How does a small helical protein hold on to a surface that mixes aromatic rings and aliphatic side chains with charges of both signs? Covering the oily groups releases ordered water, but any polar group buried along with them needs a new partner. That is the problem posed by this site on an HD domain-containing protein from Marinifilaceae.

The target's sequence is: MYDSKNYISKVEEFVTDLLCDLPENLCYHNLKHTKEVVEACKEIAKNSALSTSDTEIVIIAAWFHDAGHAVTYFGHEKAGTKIAKEFLSQINYPDSKIKKVINCILATHYPPQPTNELERILCDADMYHLSLDDYESRSFSLLKELETVTSTKIPKQYWCDKNLEFLKDHCYFTTYGKKVLQFLKEKNLKKYFWSHCNCK

Our starting minibinder, 81 residues long, is: MSLFEFLFWAVRAFVDDLQRNVPLANPVELAEGLRNILRYLLMEAREEGSEEAEQEVIELSRALERAWRAYKERNGLPPGN

Co-folded model of the target and the binder:
Amino acid sequence: MYDSKNYISKVEEFVTDLLCDLPENLCYHNLKHTKEVVEACKEIAKNSALSTSDTEIVIIAAWFHDAGHAVTYFGHEKAGTKIAKEFLSQINYPDSKIKKVINCILATHYPPQPTNELERILCDADMYHLSLDDYESRSFSLLKELETVTSTKIPKQYWCDKNLEFLKDHCYFTTYGKKVLQFLKEKNLKKYFWSHCNCK
Amino acid sequence: MSLFEFLFWAVRAFVDDLQRNVPLANPVELAEGLRNILRYLLMEAREEGSEEAEQEVIELSRALERAWRAYKERNGLPPGN
């Protein structure tokens, strides 16, 4: 029997069930992204000397941050906060922590303007993929999926240019993000530019 | 950031490029692709029943067409695409 303090496991089960009500392809992509953000939060929190209590809050926020996609594409952060508030209240998560979870989710609305360390951690985790070695291949896989869904062709040059512009406009907020993730993102920015310049 | 958020951002960024008269390779093909993206986003907004999202996509679609028309005129491109 699990005690009432196993909040992360309850949240994981709930969000997994919620996202799996989506069409199978959307369930897979949303759940994969959510799990990646959760793991990124753990990494960033570990390197930020975060308390166990604050780490729990940010992980719960990470699980809920895209849950609103189960009900809406636009304004999914607001919808996600309603879902989080209802479920967390149901399992007797403390009200003061629920408020922090909600504020973290809201902070991820693009363009993010986090006001505290928990919010900064979730915002950096949400953009963790910009620092990954496989960013370019992820970007082109996304383009292929988009072209399939829309039955259209998007010029590869334009896609590359906008991804490069996005990378340049983005900055990480946490100390770990600025020191480690930003450096890895800068390598992706250079790699993407090199590939772009040498493809004629 | 989700695919849809990135796509909305990308279309808005393109509208900004047009308004600033940024030189673009293959601008006719790009404009057609962005119309198709907006059509897709509109379909998604309607399926979700989000009147706010639908209105945002409609407004962005109108902004794209106004900017594109002006860009074509400034750059001597034929009307009608």

Nothing here is measured; every structure and outcome is a computed prediction. Each round mutates the best design so far, which we call the reference.

Binder Ala53, in helix 3, rests against target Phe74. What does A53I do to recognition of the target? Predicted recognition looks essentially the same. Isoleucine meets the same ring and finds no new partner, so its bulk seems to add little. Alanine stays.

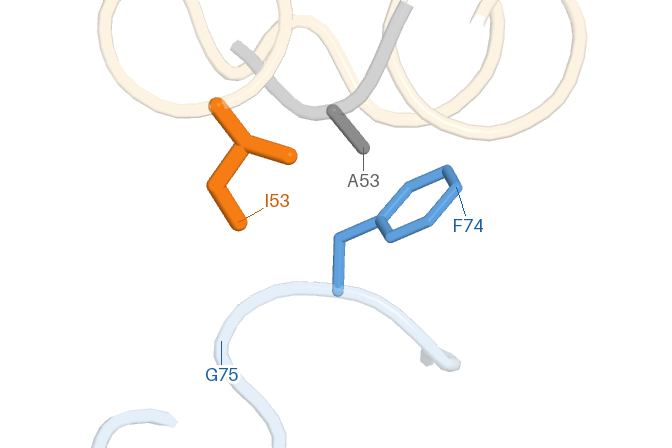
A53I beside target Phe74 and Gly75, with the old side chain gray, the new one orange and target residues blue. The close-ups each come from a single predicted structure, whose polar contacts are dashed; the text counts only contacts that most of the models share.

Binder Glu44, in helix 2, has no lasting contact with the target. Does E44K bring stronger binding? Yes, stronger binding is predicted. Lysine lies against target Tyr73 and Phe74 and hydrogen-bonds to the tyrosine; its long methylene chain probably suits those rings. This becomes the reference.

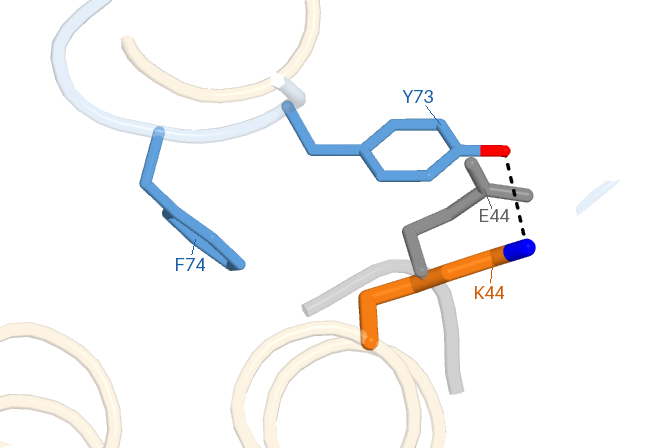
E44K with target Tyr73 and Phe74.

Binder Glu5, in helix 1, sits near the like charge of target Glu77, touches Tyr110, and hydrogen-bonds to His109 and the Tyr110 backbone. Is E5I, paired with K44I at the lysine we just examined, an upgrade or a downgrade? A predicted downgrade. Both isoleucines keep the packing but cannot make the hydrogen bonds. That may outweigh any relief of repulsion, though we cannot divide the blame.

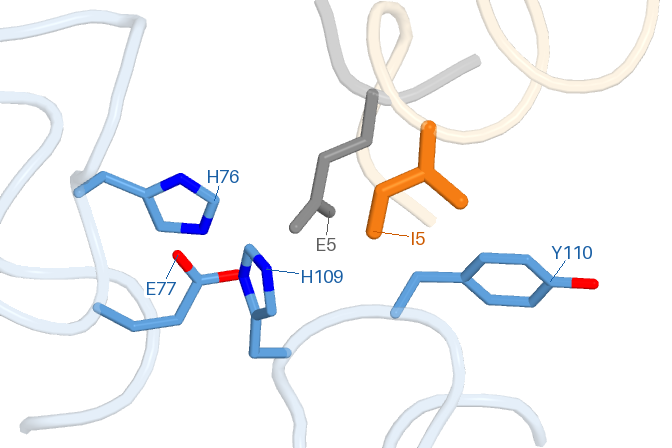
E5I with target His76, Glu77, His109 and Tyr110.

Binder Ala45, in helix 2, sets its methyl against target Phe74. Should we consider A45V a downgrade? Yes, the prediction is a downgrade. Valine only grazes the ring, binder Lys44 loses its Phe74 contact and Tyr73 hydrogen bond, and binder Glu5 loses its bond to target His109. A branched side chain seems to fit poorly here.

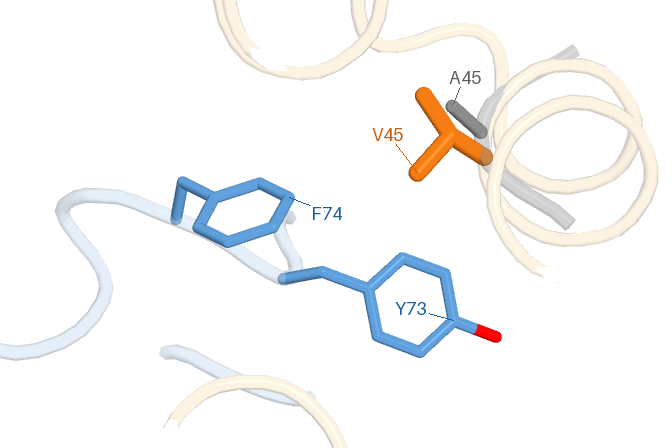
A45V near target Tyr73 and Phe74, with the old binder laid onto the new pose.

Also in helix 2, binder Tyr40 covers target Val149 and Thr150. Would you expect Y40F, with A45S beside target Phe74, to help engagement? No, modelled engagement seems unaffected. Both replacements keep their partners, suggesting that the tyrosine hydroxyl is dispensable and serine small enough. Binder Glu5 stops packing against target Tyr110, and binder Lys44 loses its hydrogen bond, without evident net cost. The reference stands.

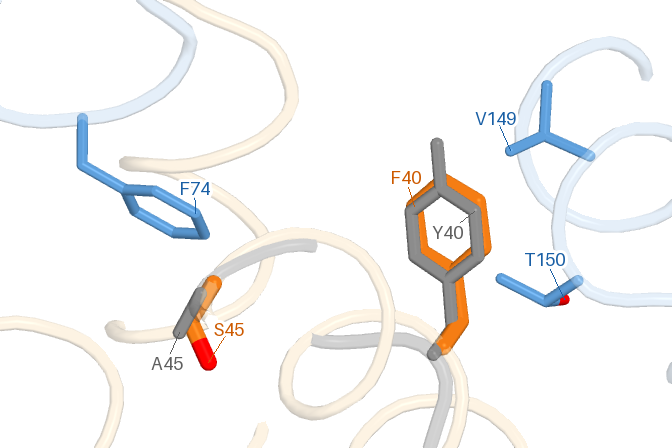
Y40F and A45S with target Phe74, Val149 and Thr150.

Binder Asp17, in helix 1, forms a salt bridge with target Lys162 and a hydrogen bond with Tyr158, close to Glu165. Binder Leu30, in helix 2, touches target Pro155 and Tyr158. Do D17Y and L30I leave affinity intact? No, predicted affinity drops. Ile30 keeps the same partners, while Tyr17 touches and hydrogen-bonds to Lys162. The missing salt bridge is the likeliest cause, although binder Leu24 also leaves Tyr158.

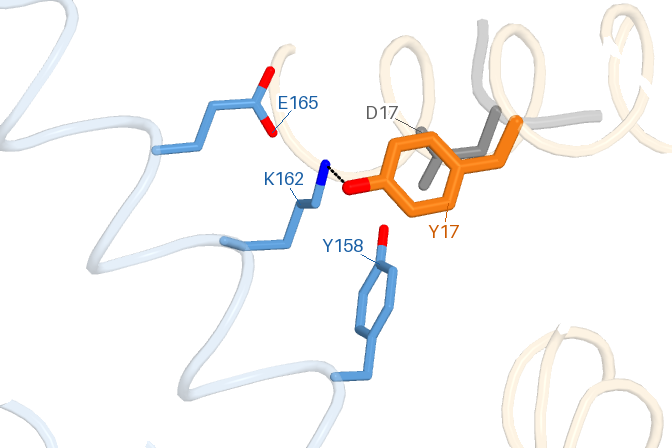
D17Y with target Tyr158, Lys162 and Glu165.

Along binder helix 2, Asn36 touches target Thr152, Ile37 meets target Leu146 and Thr150, and Lys44 lies on target Tyr73 and Phe74. How do N36H, I37R and K44E affect recognition? Predicted recognition suffers badly. No reliable bound arrangement emerges, so there are no new contacts to read. K44E undoes an earlier gain, and arginine may bring charge into an oily patch, but the shares are unknown.

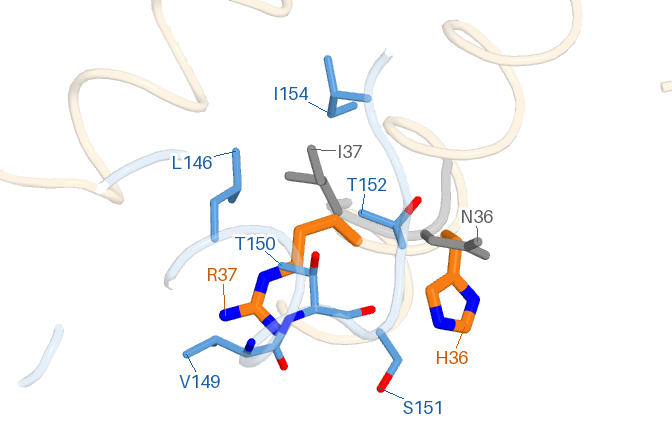
I37R and N36H laid onto the earlier design's pose, near target Leu146, Thr150, Thr152 and Ile154.

Binder Trp9, in helix 1, spreads across target Tyr110, Lys162 and Phe166. Does W9Q, together with A45V beside target Phe74, strengthen binding? No, computed binding weakens. Glutamine finds no stable contact, valine again hardly reaches Phe74, and binder Glu5 lets go of Tyr110. Losing the broad indole plausibly hurts, but A45V is already unfavorable alone.

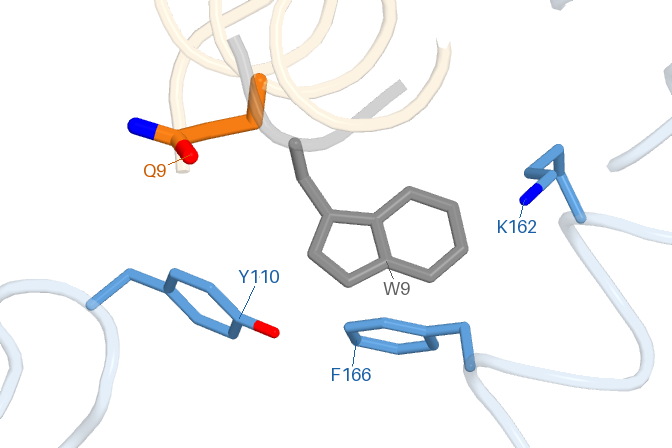
W9Q with target Tyr110, Lys162 and Phe166.

Binder Phe4, in helix 1, leans on target Tyr73 and Phe74. In binder helix 2, Leu30 meets target Pro155 and Tyr158, while Glu32 has no regular partner. Are F4H, L30I and E32R together an upgrade or a downgrade? A predicted upgrade, and all are carried forward. Histidine keeps the ring contacts and adds a hydrogen bond to the Tyr73 backbone, though binder Lys44 loses its bond to that residue. Ile30 keeps its partners and Arg32 gains none, making histidine a plausible but unproven source of the gain.

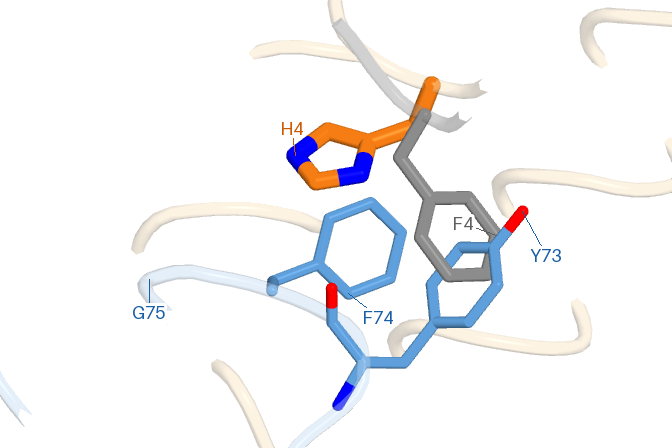
F4H with target Tyr73, Phe74 and Gly75.

Binder Phe14, in helix 1, touches target Tyr158. In binder helix 2, Leu41 skims target Tyr73 and Phe74, while Glu48 hydrogen-bonds to their backbone and to target Thr72. Should F14D, L41H and E48R count as a downgrade? Yes, a large one in the prediction. Asp14 bonds to target Tyr158 and Lys162, and His41 settles against the rings, but Arg48 trades the glutamate's network for the backbone of target His69. The binder shifts, and its Met1 and Glu5 lose hydrogen bonds. The new contacts apparently cannot repay those losses.

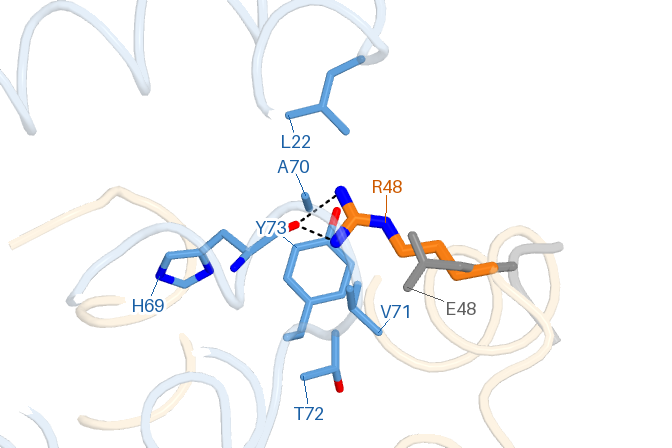
E48R near target His69, Thr72 and Tyr73, with the old binder laid onto the new pose.

Binder Leu7, in helix 1, contacts target Leu146, and binder Asn26, in a loop, brushes target Pro155. Would you expect L7I and N26E to help? Yes, they are predicted to help, and both join the reference. Isoleucine retains Leu146, glutamate rests more fully on Pro155, and binder Ile37 picks up target Thr150. Closer packing may explain the gain, though neither mutation is tested alone.

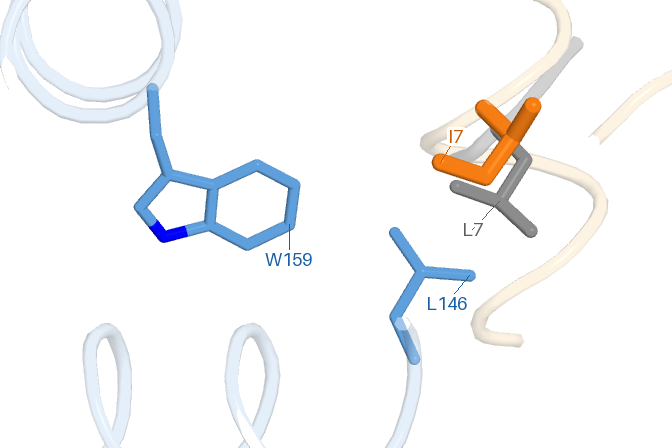
L7I with target Leu146 and Trp159.

Binder Ala10, in helix 1, scarcely reaches target Tyr158 and Lys162, and binder Asn36 now only grazes target Thr152. Do A10L and N36G leave affinity unchanged? No, predicted affinity rises greatly, giving a new reference. Leucine presses against target Trp159 and Lys162, while binder Asp17 and Leu24 regain Tyr158. Glycine remains marginal, so the likelier explanation is that leucine fills space alanine leaves empty, although the pair is never separated.

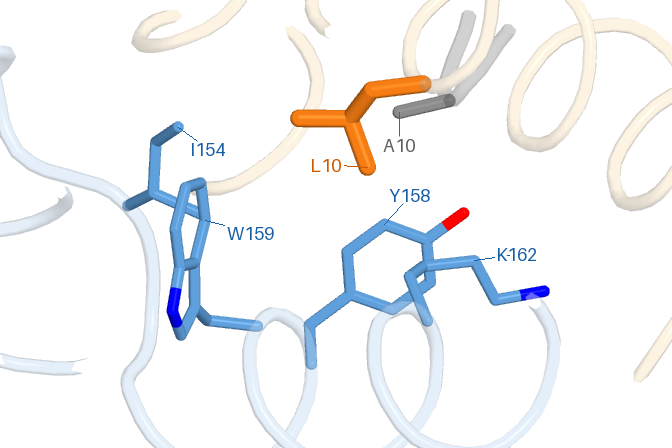
A10L with target Ile154, Tyr158, Trp159 and Lys162.

Binder Phe6, in helix 1, nestles against target Trp159 and Phe166, and the binder's loop residue Leu24 touches target Tyr158. What happens to recognition with F6M and L24S? It is predicted to suffer. Methionine meets target Leu142 instead of the rings, serine holds nothing, and binder Asp17 loses its bond to Tyr158. Poorer cover of the aromatic surface, from either mutation, could be responsible.

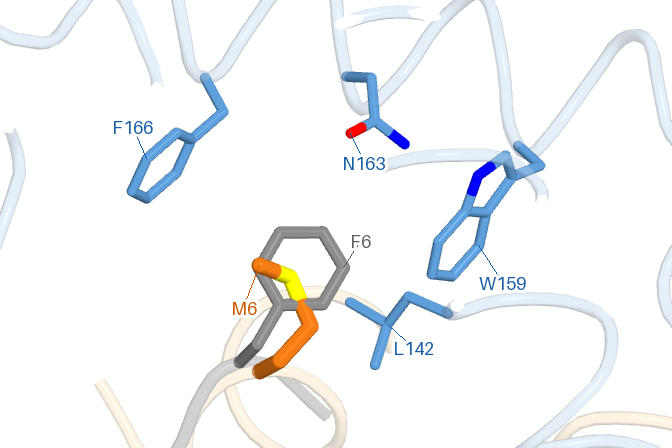
F6M with target Leu142, Trp159, Asn163 and Phe166.

Binder Ser2, in the opening loop, lightly brushes target His69 and His76. Does S2T give stronger binding? No, predicted binding about matches the reference, which stays. Threonine's extra methyl probably explains its fuller contact with both histidines, but binder Glu5 loses its bond to the backbone of target Tyr110, perhaps cancelling the benefit.

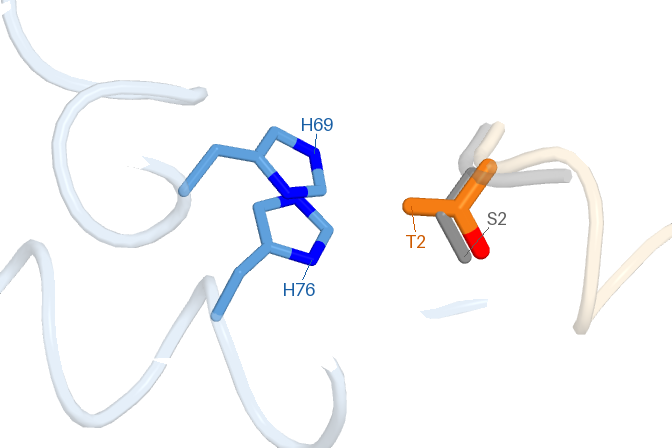
S2T with target His69 and His76.

Binder Ile37 now sits among target Leu146, Thr150, Thr152 and Ile154. Is I37Q an upgrade or a downgrade? Neither; it is computed to be a sideways move, and isoleucine stays. Glutamine keeps those neighbors and hydrogen-bonds to Thr152, while binder Met1, Leu3 and Glu5 lose some contacts. The threonines seem to make a neutral amide acceptable here.

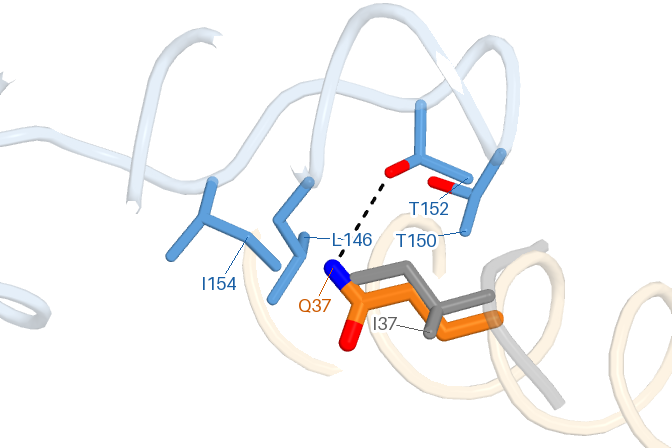
I37Q with target Leu146, Thr150, Thr152 and Ile154.

Binder Gly33, in helix 2, hardly touches target Thr152 and Lys153, and binder Gln55, in helix 3, has no steady partner. Should we call G33F with Q55E a downgrade? No, the prediction is essentially a lateral move, so the reference holds. Phenylalanine reaches target Leu143, Leu146, Glu147, Lys153 and Ile154, while Glu55 remains unengaged. Binder Ile37, however, loses Thr152 and Ile154, so the ring may largely redistribute packing.

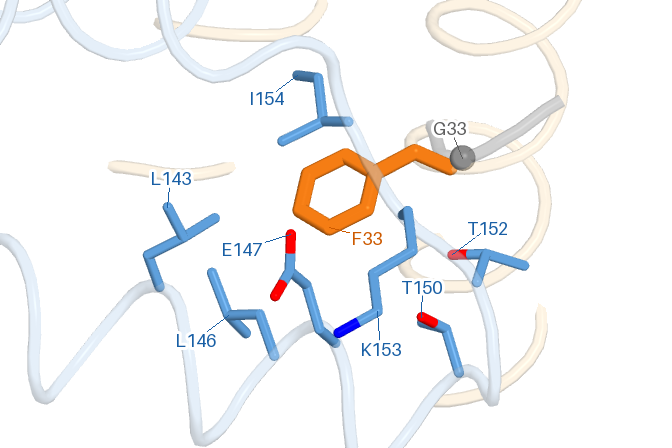
G33F with target Leu143, Leu146, Glu147, Lys153 and Ile154.

Recall that binder Phe6 lies on target Trp159 and Phe166, binder Asp17 bonds to target Tyr158 and Lys162, and binder Glu48 grips the target loop from Thr72 to Phe74. Would you expect F6E, D17V and E48S to help engagement? No, they are predicted to hinder it severely. Glu6 meets target Leu142 instead, Val17 only skims Lys162, and Ser48 only skims Phe74. Losing aromatic packing, a salt bridge and a hydrogen-bond network together probably explains the fall.

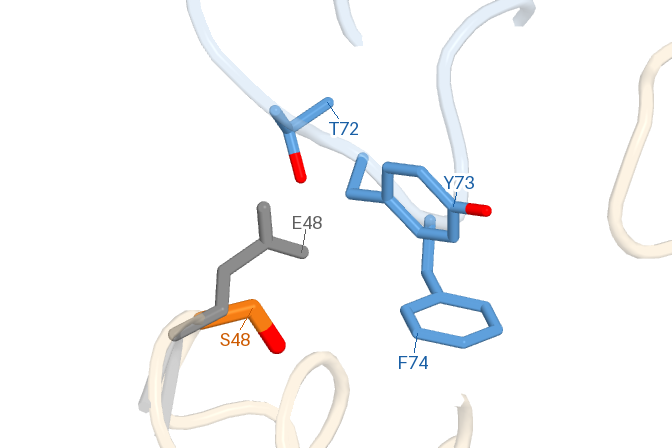
E48S with target Thr72, Tyr73 and Phe74.

The best design overall is therefore the reference from round twelve, carrying F4H, L7I, A10L, N26E, L30I, E32R, N36G and E44K. It is predicted to bind far better than the start, with a confidently modelled interface.

Its sequence is: MSLHEFIFWLVRAFVDDLQRNVPLAEPVEIARGLRGILRYLLMKAREEGSEEAEQEVIELSRALERAWRAYKERNGLPPGN

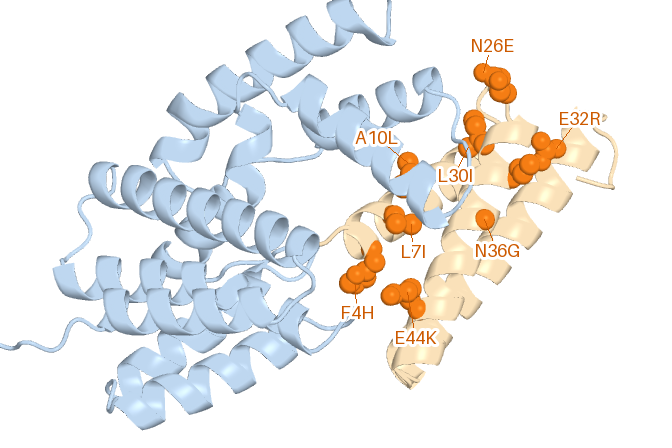
The whole final complex, with the target pale blue, the binder pale orange and side chains that differ from the start as orange spheres.

So what does this target want? Along binder helix 1, the predictions favor substantial hydrophobic side chains: aromatics at 6, 9 and 14, isoleucine at 7 and leucine at 10, together covering target Tyr110, Leu146, Tyr158, Trp159 and Phe166. Around target Tyr73 and Phe74, they favor lysine at binder position 44, a small residue at 45 and possibly histidine at 4. They also favor keeping the binder's carboxylates that have specific partners: Glu5 for target His109, Asp17 for target Lys162, and Glu48 for the target loop at Thr72.

Binder position 37 accepts isoleucine or glutamine, and 40 accepts tyrosine or phenylalanine, while extra bulk at 2, 33 or 53 brings no clear predicted gain. The predictions argue directly against valine at 45 and glutamate at 44. With less certainty, because those mutations come in groups, they argue against stripping the aromatics at 6, 9 and 14, removing the paired carboxylates, or placing charge at 6, 14 or 37.